Antibody mutations at the surface of a Streptomyces response regulator

The target is a Streptomyces DNA-binding response regulator, or possibly one domain of it: MTYRTTDNQRTGPQEDFSSIPAAPPTPGDLHAIPSLTPREREVLTLLGYAADNREISRRLGIAERTVKAHLTNLMTKIKVSSRTEAALYAYAHHGSLTDRP

The starting binder is an antibody Fv: VH: EVQLVESGGGLVQPGGSLRLSCATSGYTYDDYMMHWMRQAPGKGLEWVAGIFYDGSYKSYADSVKGRFTISVDKSKNTLYLQMNSLRAEDTAVYYCARMPDDDDDSSVYGLDVWGQGTLVTVSS VL: DIQMTQSPSSLSASVGDRVTITCRASQDILKFLNWYQQKPGKAPKLLIYYADTLESGVPSRFSGSGSGTDYTLTISSLQPEDFATYYCQQDIDTPYTFGAGTKVEIK

The predicted pose of the binder on its target:
């Protein structure tokens, strides 16, 4: 049982987080991976390692602004709405991103 | 005012080596990629190699991998292209150029400053 | 690698004509498409970047358009000084690639 209360002035050990629900489902459309360009797959893979845009830029040898463009486009394709969701997607589907054709 | 000046071109025999230099002046440091392009006589433009001006991350066209090395010496404000194992098809005018690489949302630029080029001729 | 197909390879036009040059990429380049002008014996000069943004000092008769894979350079009223070769170039990914060029001749 999760004790979540309105957190106004409340302090102290009255909340118990020992009962965490099962992991939430992975965001995004798994079937979208084949529609990614090779560069989009590389950007997404590096997001699964929590790389920031500058690290991705240096790892791939492309400008940071083009990293941003690839990220925005791939997020549309895989149907996620945030960088955090994209990173969760990449982490959960690492095998599919790196194994294929 | 930003200026790029190439030098080091010349005539060289097949299998030979040559080092091109690109002197940079009037630049703002750290936020640029630098590139070498080439243009064979009467032909179009070809990208050859790129580097971030801080010396990180080098990239090369497949036609030059293993033979050419791009580098930067920041203390001399100079970009280099070391060309080894030269072939007749490497004959071209070589240009250096810069491309902005900052995270400014309003700064989406192409190769905005070019040098005037230096001719490399590879012939017996 | 991203292939850039530029057409036509050459054209002749009269002063005052509207000239259109096209460039097609082998994949979506997200408007990361630049146009350069090169006159004989000179280095290329940036005209337009990010598909449709005019570089400082470039006359307003030059314009760019397009998205996805299809891009266009337009010269609305050709002038004698526009005799040059024009190149498109993608900068979304290395290796950066250029179109083969369009030679514009003024009659």
């Amino acid at each position: 049982m999760t004790y979540r209360t309105t957190d106004n002035q409340r302090t102290g050990p009255q909340e118990d987080f020992s009962s965490i629900p099962a992991a939430p489902p992975t965001p995004g459309d798994l079937h979208a991976i084949p529609s990614l360009t090779p560069r989009e797959r590389e950007v997404l893979t590096l997001l699964g390692y929590a790389a920031d845009n500058r690290e991705i830029s240096r790892r791939l040898g492309i400008a940071e602004r083009t990293v941003k463009a690839h990220l925005t486009n791939l997020m549309t394709k895989i149907k996620v709405s945030s960088r955090t969701e994209a990173a969760l997607y990449a982490y959960a589907h690492h095998g599919s991103l790196t194994d294929r054709p | 005012e930003v200026q790029l000046v190439e030098s080091g071109g010349g005539l060289v025999q097949p299998g030979g080596s040559l080092r091109l230099s690109c002197a940079t002046s009037g630049y703002t440091y750290d936020d640029y990629m630098m590139h070498w392009m080439r243009q064979a006589p009467g032909k179009g433009l070809e990208w050859v190699a790129g580097i971030f001006y801080d010396g990180s991350y080098k990239s090369y066209a497949d036609s030059v991998k293993g033979r050419f090395t791009i580098s930067v010496d920041k203390s001399k404000n100079t970009l280099y292209l070391q060309m080894n194992s030269l072939r007749a098809e490497d004959t071209a005018v070589y240009y250096c150029a810069r491309m902005p690489d900052d995270d400014d949302d309003s700064s989406v630029y192409g190769l905005d400053v070019w040098g005037q080029g230096t001719l490399v001729t590879v012939s017996s | 690698d991203i292939q850039m197909t530029q057409s036509p390879s050459s054209l002749s036009a009269s002063v005052g004509d509207r000239v259109t040059i096209t460039c097609r990429a082998s994949q979506d380049i997200l408007k990361f498409l630049n146009w350069y002008q090169q006159k004989p014996g000179k280095a290329p000069k940036l005209l337009i970047y990010y598909a449709d943004t005019l570089e400082s000092g470039v006359p307003s008769r030059f314009s760019g358009s397009g998205s996805g894979t299809d891009y266009t350079l337009t010269i609305s009223s050709l002038q004698p000084e526009d005799f040059a070769t024009y190149y498109c170039q993608q900068d979304i990914d290395t290796p950066y690639t250029f179109g083969a060029g369009t030679k514009v001749e003024i009659k």

Residues are numbered sequentially along each chain, without an antibody numbering scheme. All structures and outcomes here are computed predictions, untested by experiment.

The site centers on a short target loop, Gly61 to Ala63, and its flanking helices. Heavy-chain CDR-H2 lies against the target's Arg58 to Gly61, while the aspartate-rich CDR-H3 meets Ala63, Glu64, Arg65 and Lys68. The light chain covers the helical face from Arg65 to Asn73 and reaches Arg39. Each design is made from, and compared with, the best so far, called the working design.

The first design, heavy-chain D105F + light-chain F32K, is predicted to diminish binding sharply. No reliable pose emerges, so only the old contacts can guide us. Heavy-chain Asp105 forms a salt bridge with target Lys68, which phenylalanine cannot do. Light-chain Phe32 rests on target Arg65, Thr66 and Ala69, where lysine would bring positive charge near an arginine. Either change could be responsible.

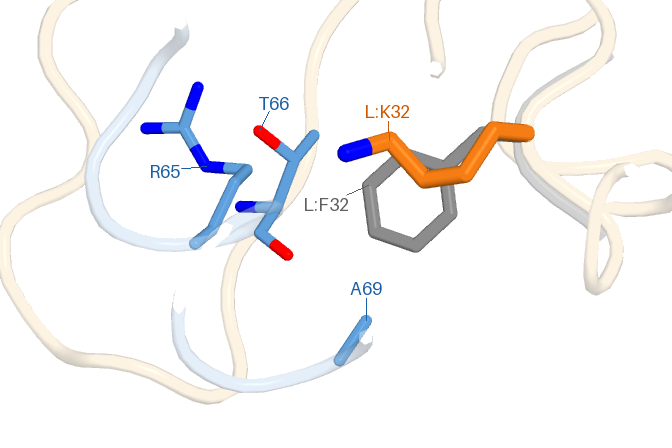
Light-chain F32K, laid onto the earlier pose near target Arg65, Thr66 and Ala69, with the old side chain gray, the new one orange and target residues blue. Throughout, dashed lines are the polar contacts of just the one model drawn; the discussion ignores those that don't recur across predictions.

Heavy-chain D102R is expected to enhance affinity. The aspartate only grazes target Arg65, and the arginine sits near target Arg54, a like-charge pairing that cannot explain the gain. Its neighbors shift, however: heavy-chain Asp101 now hydrogen-bonds to target Glu64 backbone to backbone, though their charges lie close, and heavy-chain Asp103 settles against target Arg65. Interrupting a run of five aspartates may help the loop seat itself. This becomes the working design.

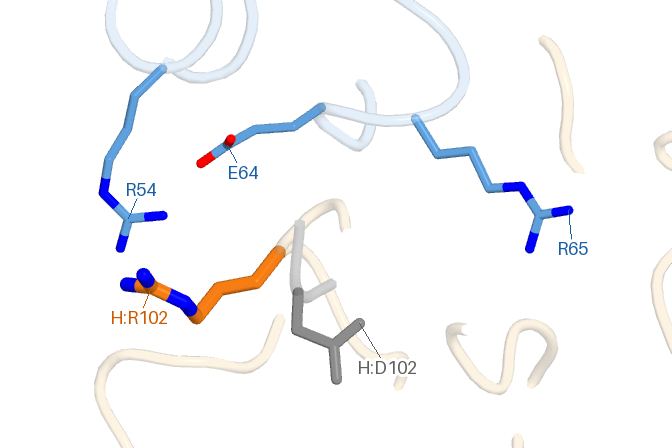
Heavy-chain D102R with target Arg54, Glu64 and Arg65.

For light-chain F32N, the predicted effect is negative. Asparagine makes a hydrogen bond to target Arg65 but gives up the ring's packing across Arg65, Thr66 and Ala69. One polar contact apparently cannot replace that broad nonpolar cover, and Phe32 stays.

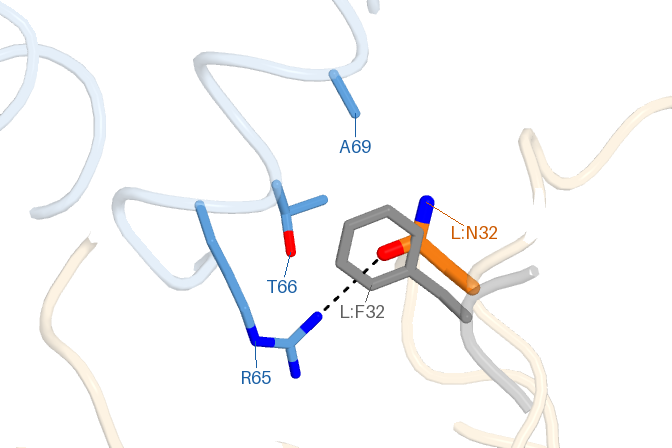
Light-chain F32N with target Arg65, Thr66 and Ala69.

Heavy-chain Y57D + R102D is expected to reduce affinity greatly, and the complex cannot be modelled with confidence. The first mutation removes a ring that lies on target Arg59, Leu60 and Gly61, and the second undoes the earlier gain. Together they add considerable negative charge to an already acidic binder, but their separate costs are unknown.

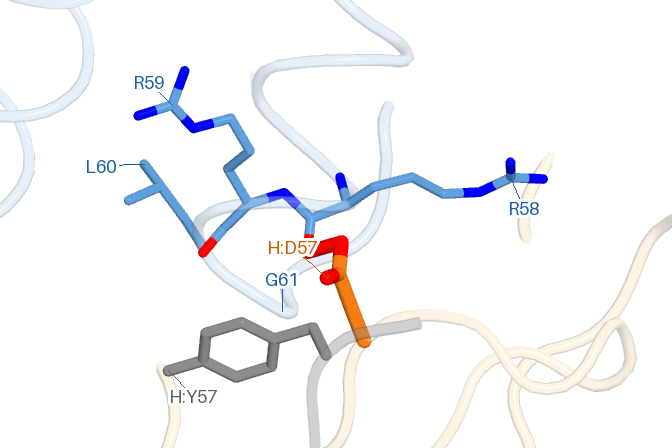
Heavy-chain Y57D with target Arg58, Arg59, Leu60 and Gly61.

With heavy-chain M33P + light-chain Y50W, binding is predicted to diminish steeply. Again there is no trustworthy pose. Heavy-chain Met33 lies against target Ile62 and Ala63, and proline would shorten that reach while constraining the backbone. Light-chain Tyr50 has no lasting target contact, although a bulkier tryptophan might crowd nearby loops.

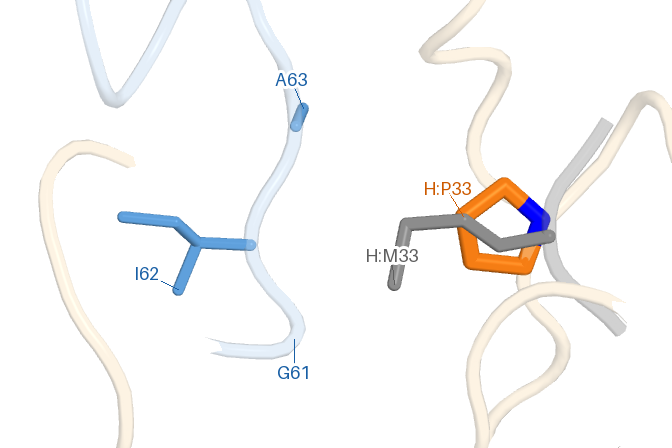
Heavy-chain M33P with target Gly61, Ile62 and Ala63.

Heavy-chain M99G + light-chain T94L is predicted to boost binding. Light-chain Thr94 only brushes the target, whereas leucine packs against Gly61, whose lack of a side chain lets a nonpolar group approach closely. Heavy-chain position 99 makes no stable target contact before or after, but glycine may let CDR-H3 adjust. In that loop, Pro100 now rests on target Ala63, Arg102 forms a salt bridge with target Glu64, and Asp103 gains a backbone hydrogen bond to the same glutamate.

The gain comes despite the loss of heavy-chain Met33's packing on target Ala63 and light-chain Asp93's hydrogen bond to target His70. Neither mutation can claim it alone, and both enter the working design.

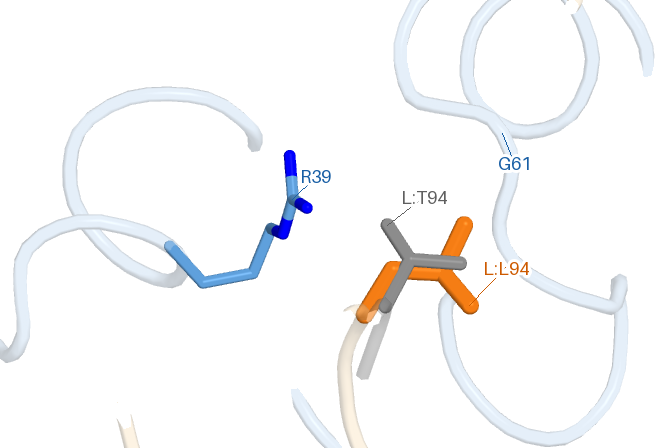
Light-chain T94L with target Arg39 and Gly61.

Light-chain K31G is expected to leave affinity essentially unchanged. Neither residue holds a contact with the target, so the lysine probably contributes little. Heavy-chain Pro100 loses its packing on target Ala63 without evident cost. The mutation is not adopted.

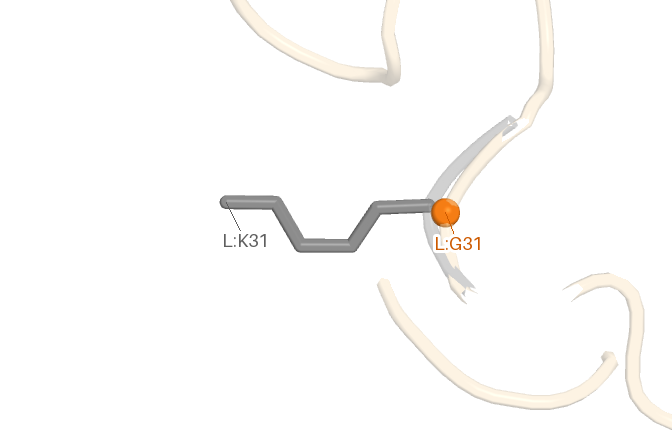
Light-chain K31G, with no target residue close enough to draw.

The predicted effect of heavy-chain F52Y + D103P is strongly negative, with no dependable pose. Phe52 packs against target Ser57, Arg58 and Gly61, where tyrosine must find room for a hydroxyl. Asp103 hydrogen-bonds through its backbone to target Glu64, leans on Arg65 and pairs with Lys68. Proline has neither a charge nor a backbone NH, making it a plausible, though unproven, cause.

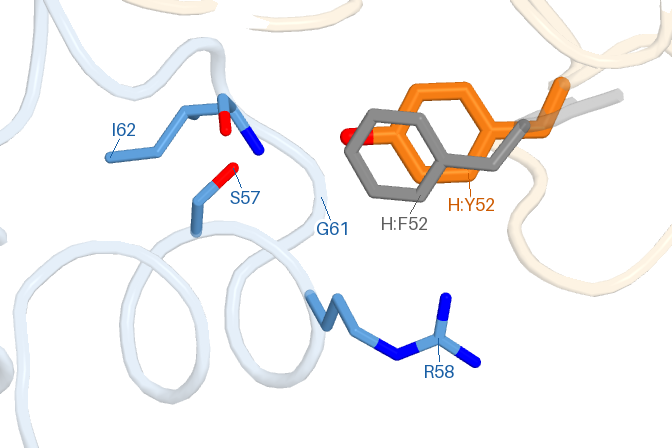
Heavy-chain F52Y with target Ser57, Arg58, Gly61 and Ile62.

Heavy-chain P100K + D103L is predicted to diminish binding severely. This design also lacks a convincing pose. Lysine replaces a compact, rigid contact on target Ala63 with a long, charged side chain, and leucine cannot keep the salt bridge to target Lys68. Both substitutions for Asp103 accompany large predicted losses, which suggests it matters, although neither comes alone.

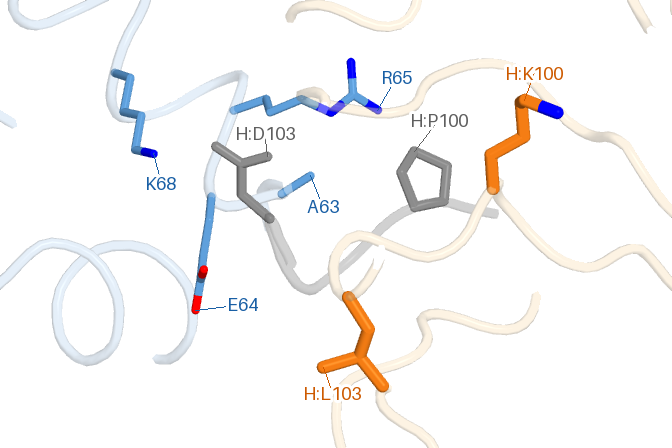
Heavy-chain P100K + D103L, laid onto the earlier pose near target Ala63, Glu64, Arg65 and Lys68.

For heavy-chain M33I + S106N, the predicted effect is positive. Met33 by now only skims target Gly61, and isoleucine lightly touches Gly61, Ile62 and Ala63. Position 106 has no persistent target contact with either residue. The clearer gains lie elsewhere: heavy-chain Tyr109 hydrogen-bonds to target Arg65 and light-chain Leu94 reaches target Ile62, while heavy-chain Phe52 leaves target Ser57. The benefit may therefore be indirect, and both mutations are carried forward.

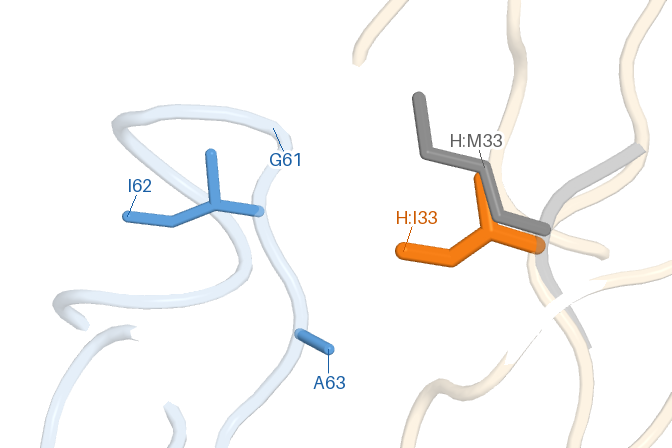
Heavy-chain M33I with target Gly61, Ile62 and Ala63.

Heavy-chain I33L + Y53I is expected to reduce affinity substantially. Leu33 packs on target Ile62, heavy-chain Phe52 regains target Ser57, and position 53 has no sustained target contact either way. These contacts do not explain the loss. Tyr53 or the branching of Ile33 might support the shape of the binding loops, and both are retained.

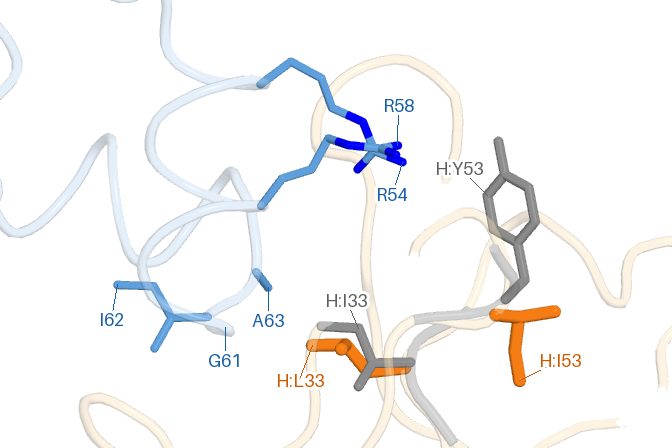
Heavy-chain I33L + Y53I with target Arg54, Arg58, Gly61, Ile62 and Ala63.

Binding is predicted to diminish with heavy-chain F52Y + S56T. Tyrosine keeps the packing on target Arg58 and Gly61 and adds hydrogen bonds to target Ser57 and the Ile62 backbone. Threonine preserves serine's hydrogen bond to target Arg58, but heavy-chain Tyr109 loses its bond to target Arg65. The new bonds may not repay the cost of taking a hydroxyl out of water. Because Tyr52 permits a pose here, Pro103 looks the likelier cause of the larger loss with heavy-chain F52Y + D103P.

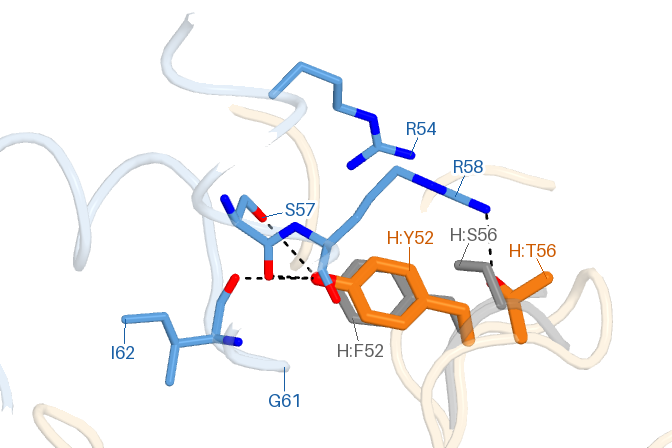
Heavy-chain F52Y + S56T with target Arg54, Ser57, Arg58, Gly61 and Ile62.

Heavy-chain F52L + light-chain F32W has a strongly negative predicted effect. With no credible pose, we can only infer why. Leucine lacks the flat face that heavy-chain Phe52 offers target Arg58 and Gly61, while tryptophan may be too large for light-chain Phe32's place on target Arg65, Thr66 and Ala69. Both phenylalanines remain in the working design.

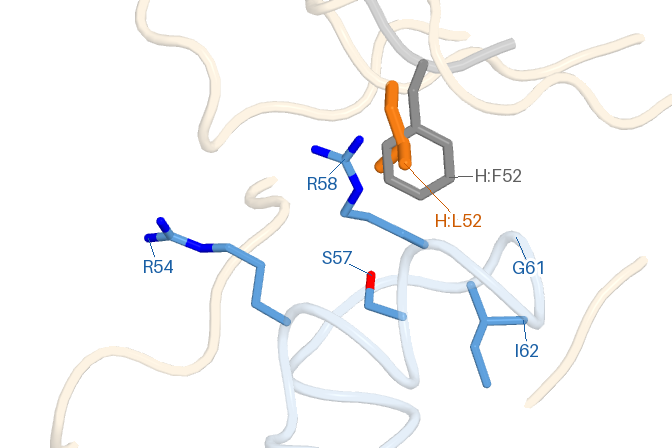
Heavy-chain F52L with target Arg54, Ser57, Arg58, Gly61 and Ile62.

Heavy-chain S107D + light-chain D93E is expected to reduce affinity markedly. The longer glutamate keeps the salt bridge with target Arg39 but no longer packs against it. Heavy-chain position 107 only grazes target Arg65 either way, so its new charge finds no firm partner. Heavy-chain Tyr57, Pro100 and Arg102 also lose packing, and new contacts with target Arg58 and Ala63 apparently fail to compensate.

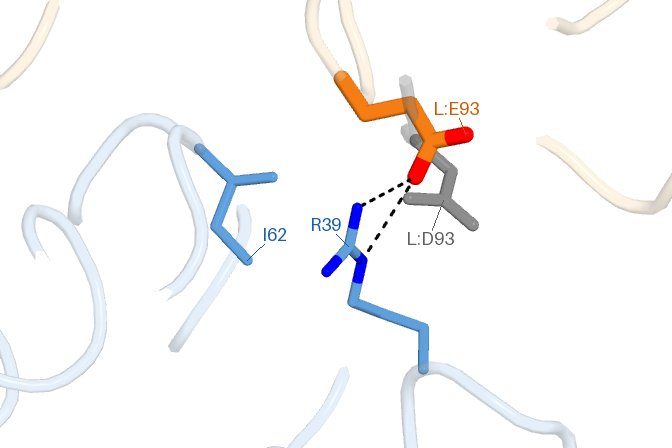
Light-chain D93E with target Arg39 and Ile62.

On its own, heavy-chain R102D is predicted to diminish binding greatly. In the working design, Arg102 packs against target Arg54 and Glu64 and forms a salt bridge with the latter, whereas aspartate makes only glancing contacts. Heavy-chain Asp103 loses its backbone bond to target Glu64 and a salt bridge with Arg65, and heavy-chain Pro100 leaves target Ala63. New salt bridges to target Arg54 and Arg58 do not rescue the design. Arg102 thus seems to organize CDR-H3, and its removal could account for much of the loss with heavy-chain Y57D + R102D.

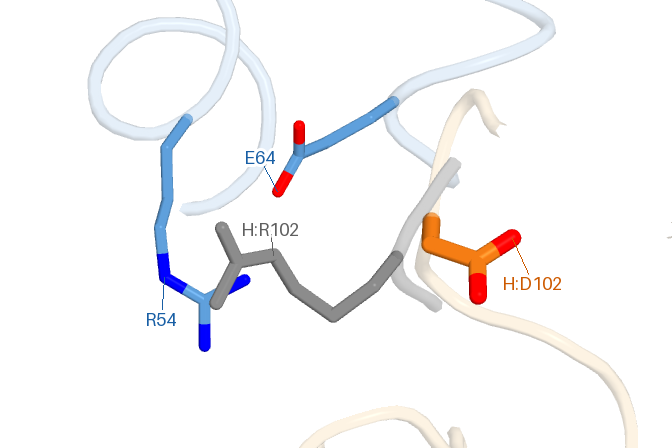
Heavy-chain R102D with target Arg54 and Glu64.

Affinity is expected to be enhanced by heavy-chain Y29D + Y57S. Serine gives up tyrosine's packing on target Arg59, Leu60 and Gly61, but lies against target Arg58 and hydrogen-bonds to its backbone. A large ring is evidently dispensable here, and a small hydroxyl may fit more closely. Position 29 has no regular target contact before or after, though an indirect contribution cannot be excluded. Both mutations join the working design.

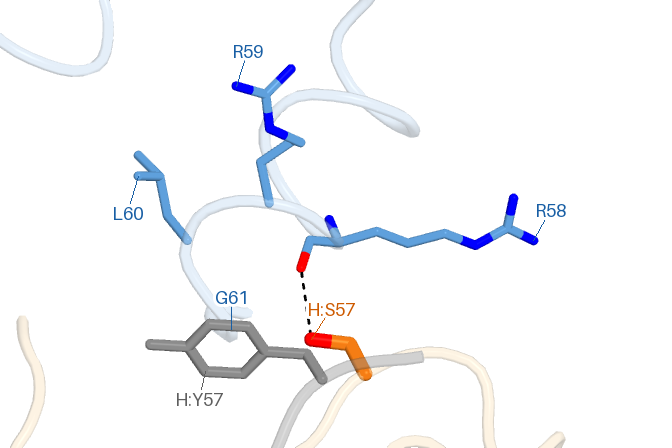
Heavy-chain Y57S with target Arg58, Arg59, Leu60 and Gly61.

Light-chain Y50E + D93Q has a negative predicted effect. Glu50 creates a salt bridge with target Arg65, where tyrosine had no lasting contact. Neutral Gln93 still packs on target Arg39 but forfeits the salt bridge, and light-chain Leu94 loses target Ile62. The new charge pair seems a poor trade, and neither mutation is kept.

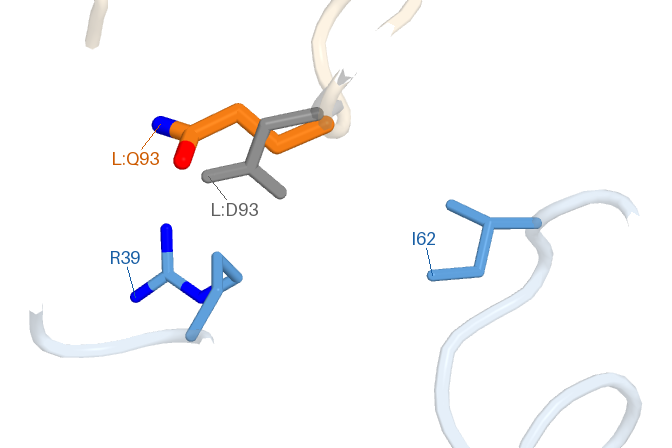
Light-chain D93Q with target Arg39 and Ile62.

The best design overall carries heavy-chain Y29D + M33I + Y57S + M99G + D102R + S106N and light-chain T94L. It has a confidently modelled interface and is predicted to bind far better than the start: VH: EVQLVESGGGLVQPGGSLRLSCATSGYTDDDYIMHWMRQAPGKGLEWVAGIFYDGSSKSYADSVKGRFTISVDKSKNTLYLQMNSLRAEDTAVYYCARGPDRDDDNSVYGLDVWGQGTLVTVSS VL: DIQMTQSPSSLSASVGDRVTITCRASQDILKFLNWYQQKPGKAPKLLIYYADTLESGVPSRFSGSGSGTDYTLTISSLQPEDFATYYCQQDIDLPYTFGAGTKVEIK

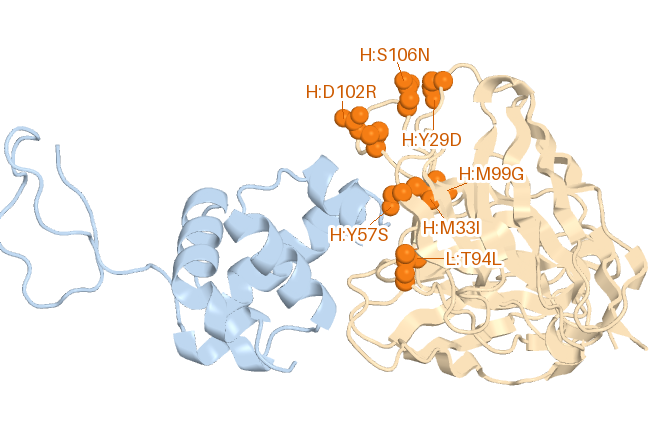
The whole final complex, with the target pale blue, the binder pale orange and side chains that differ from the start shown as orange spheres.

Against this target, the predictions favor nonpolar cover over the central loop and adjoining helix. Heavy-chain Phe52 lies on target Arg54, Arg58 and Gly61, heavy-chain Pro100 on Ala63, and light-chain Leu94 on Gly61 and Ile62. Light-chain Phe32, Leu30 and Ile92 cover the helical face from target Arg65 to Asn73, joined by heavy-chain Tyr109 at Arg65. A small serine at heavy-chain position 57 suits the target's Arg58 backbone.

They also favor precisely placed charges. Heavy-chain Arg102 pairs with target Glu64, flanked by heavy-chain Asp101 and Asp103, which pair with target Arg54 and Lys68. Heavy-chain Asp54 meets target Arg58, and light-chain Asp93 meets target Arg39. The clearest things to avoid, each seen in isolation, are aspartate at heavy-chain position 102 and asparagine in place of light-chain Phe32. Paired mutations also caution against replacing heavy-chain Phe52 or Asp103, or light-chain Asp93. Although the site is rich in positive charge, the predictions do not favor adding acids or hydrogen bonds at the expense of existing packing and charge pairs.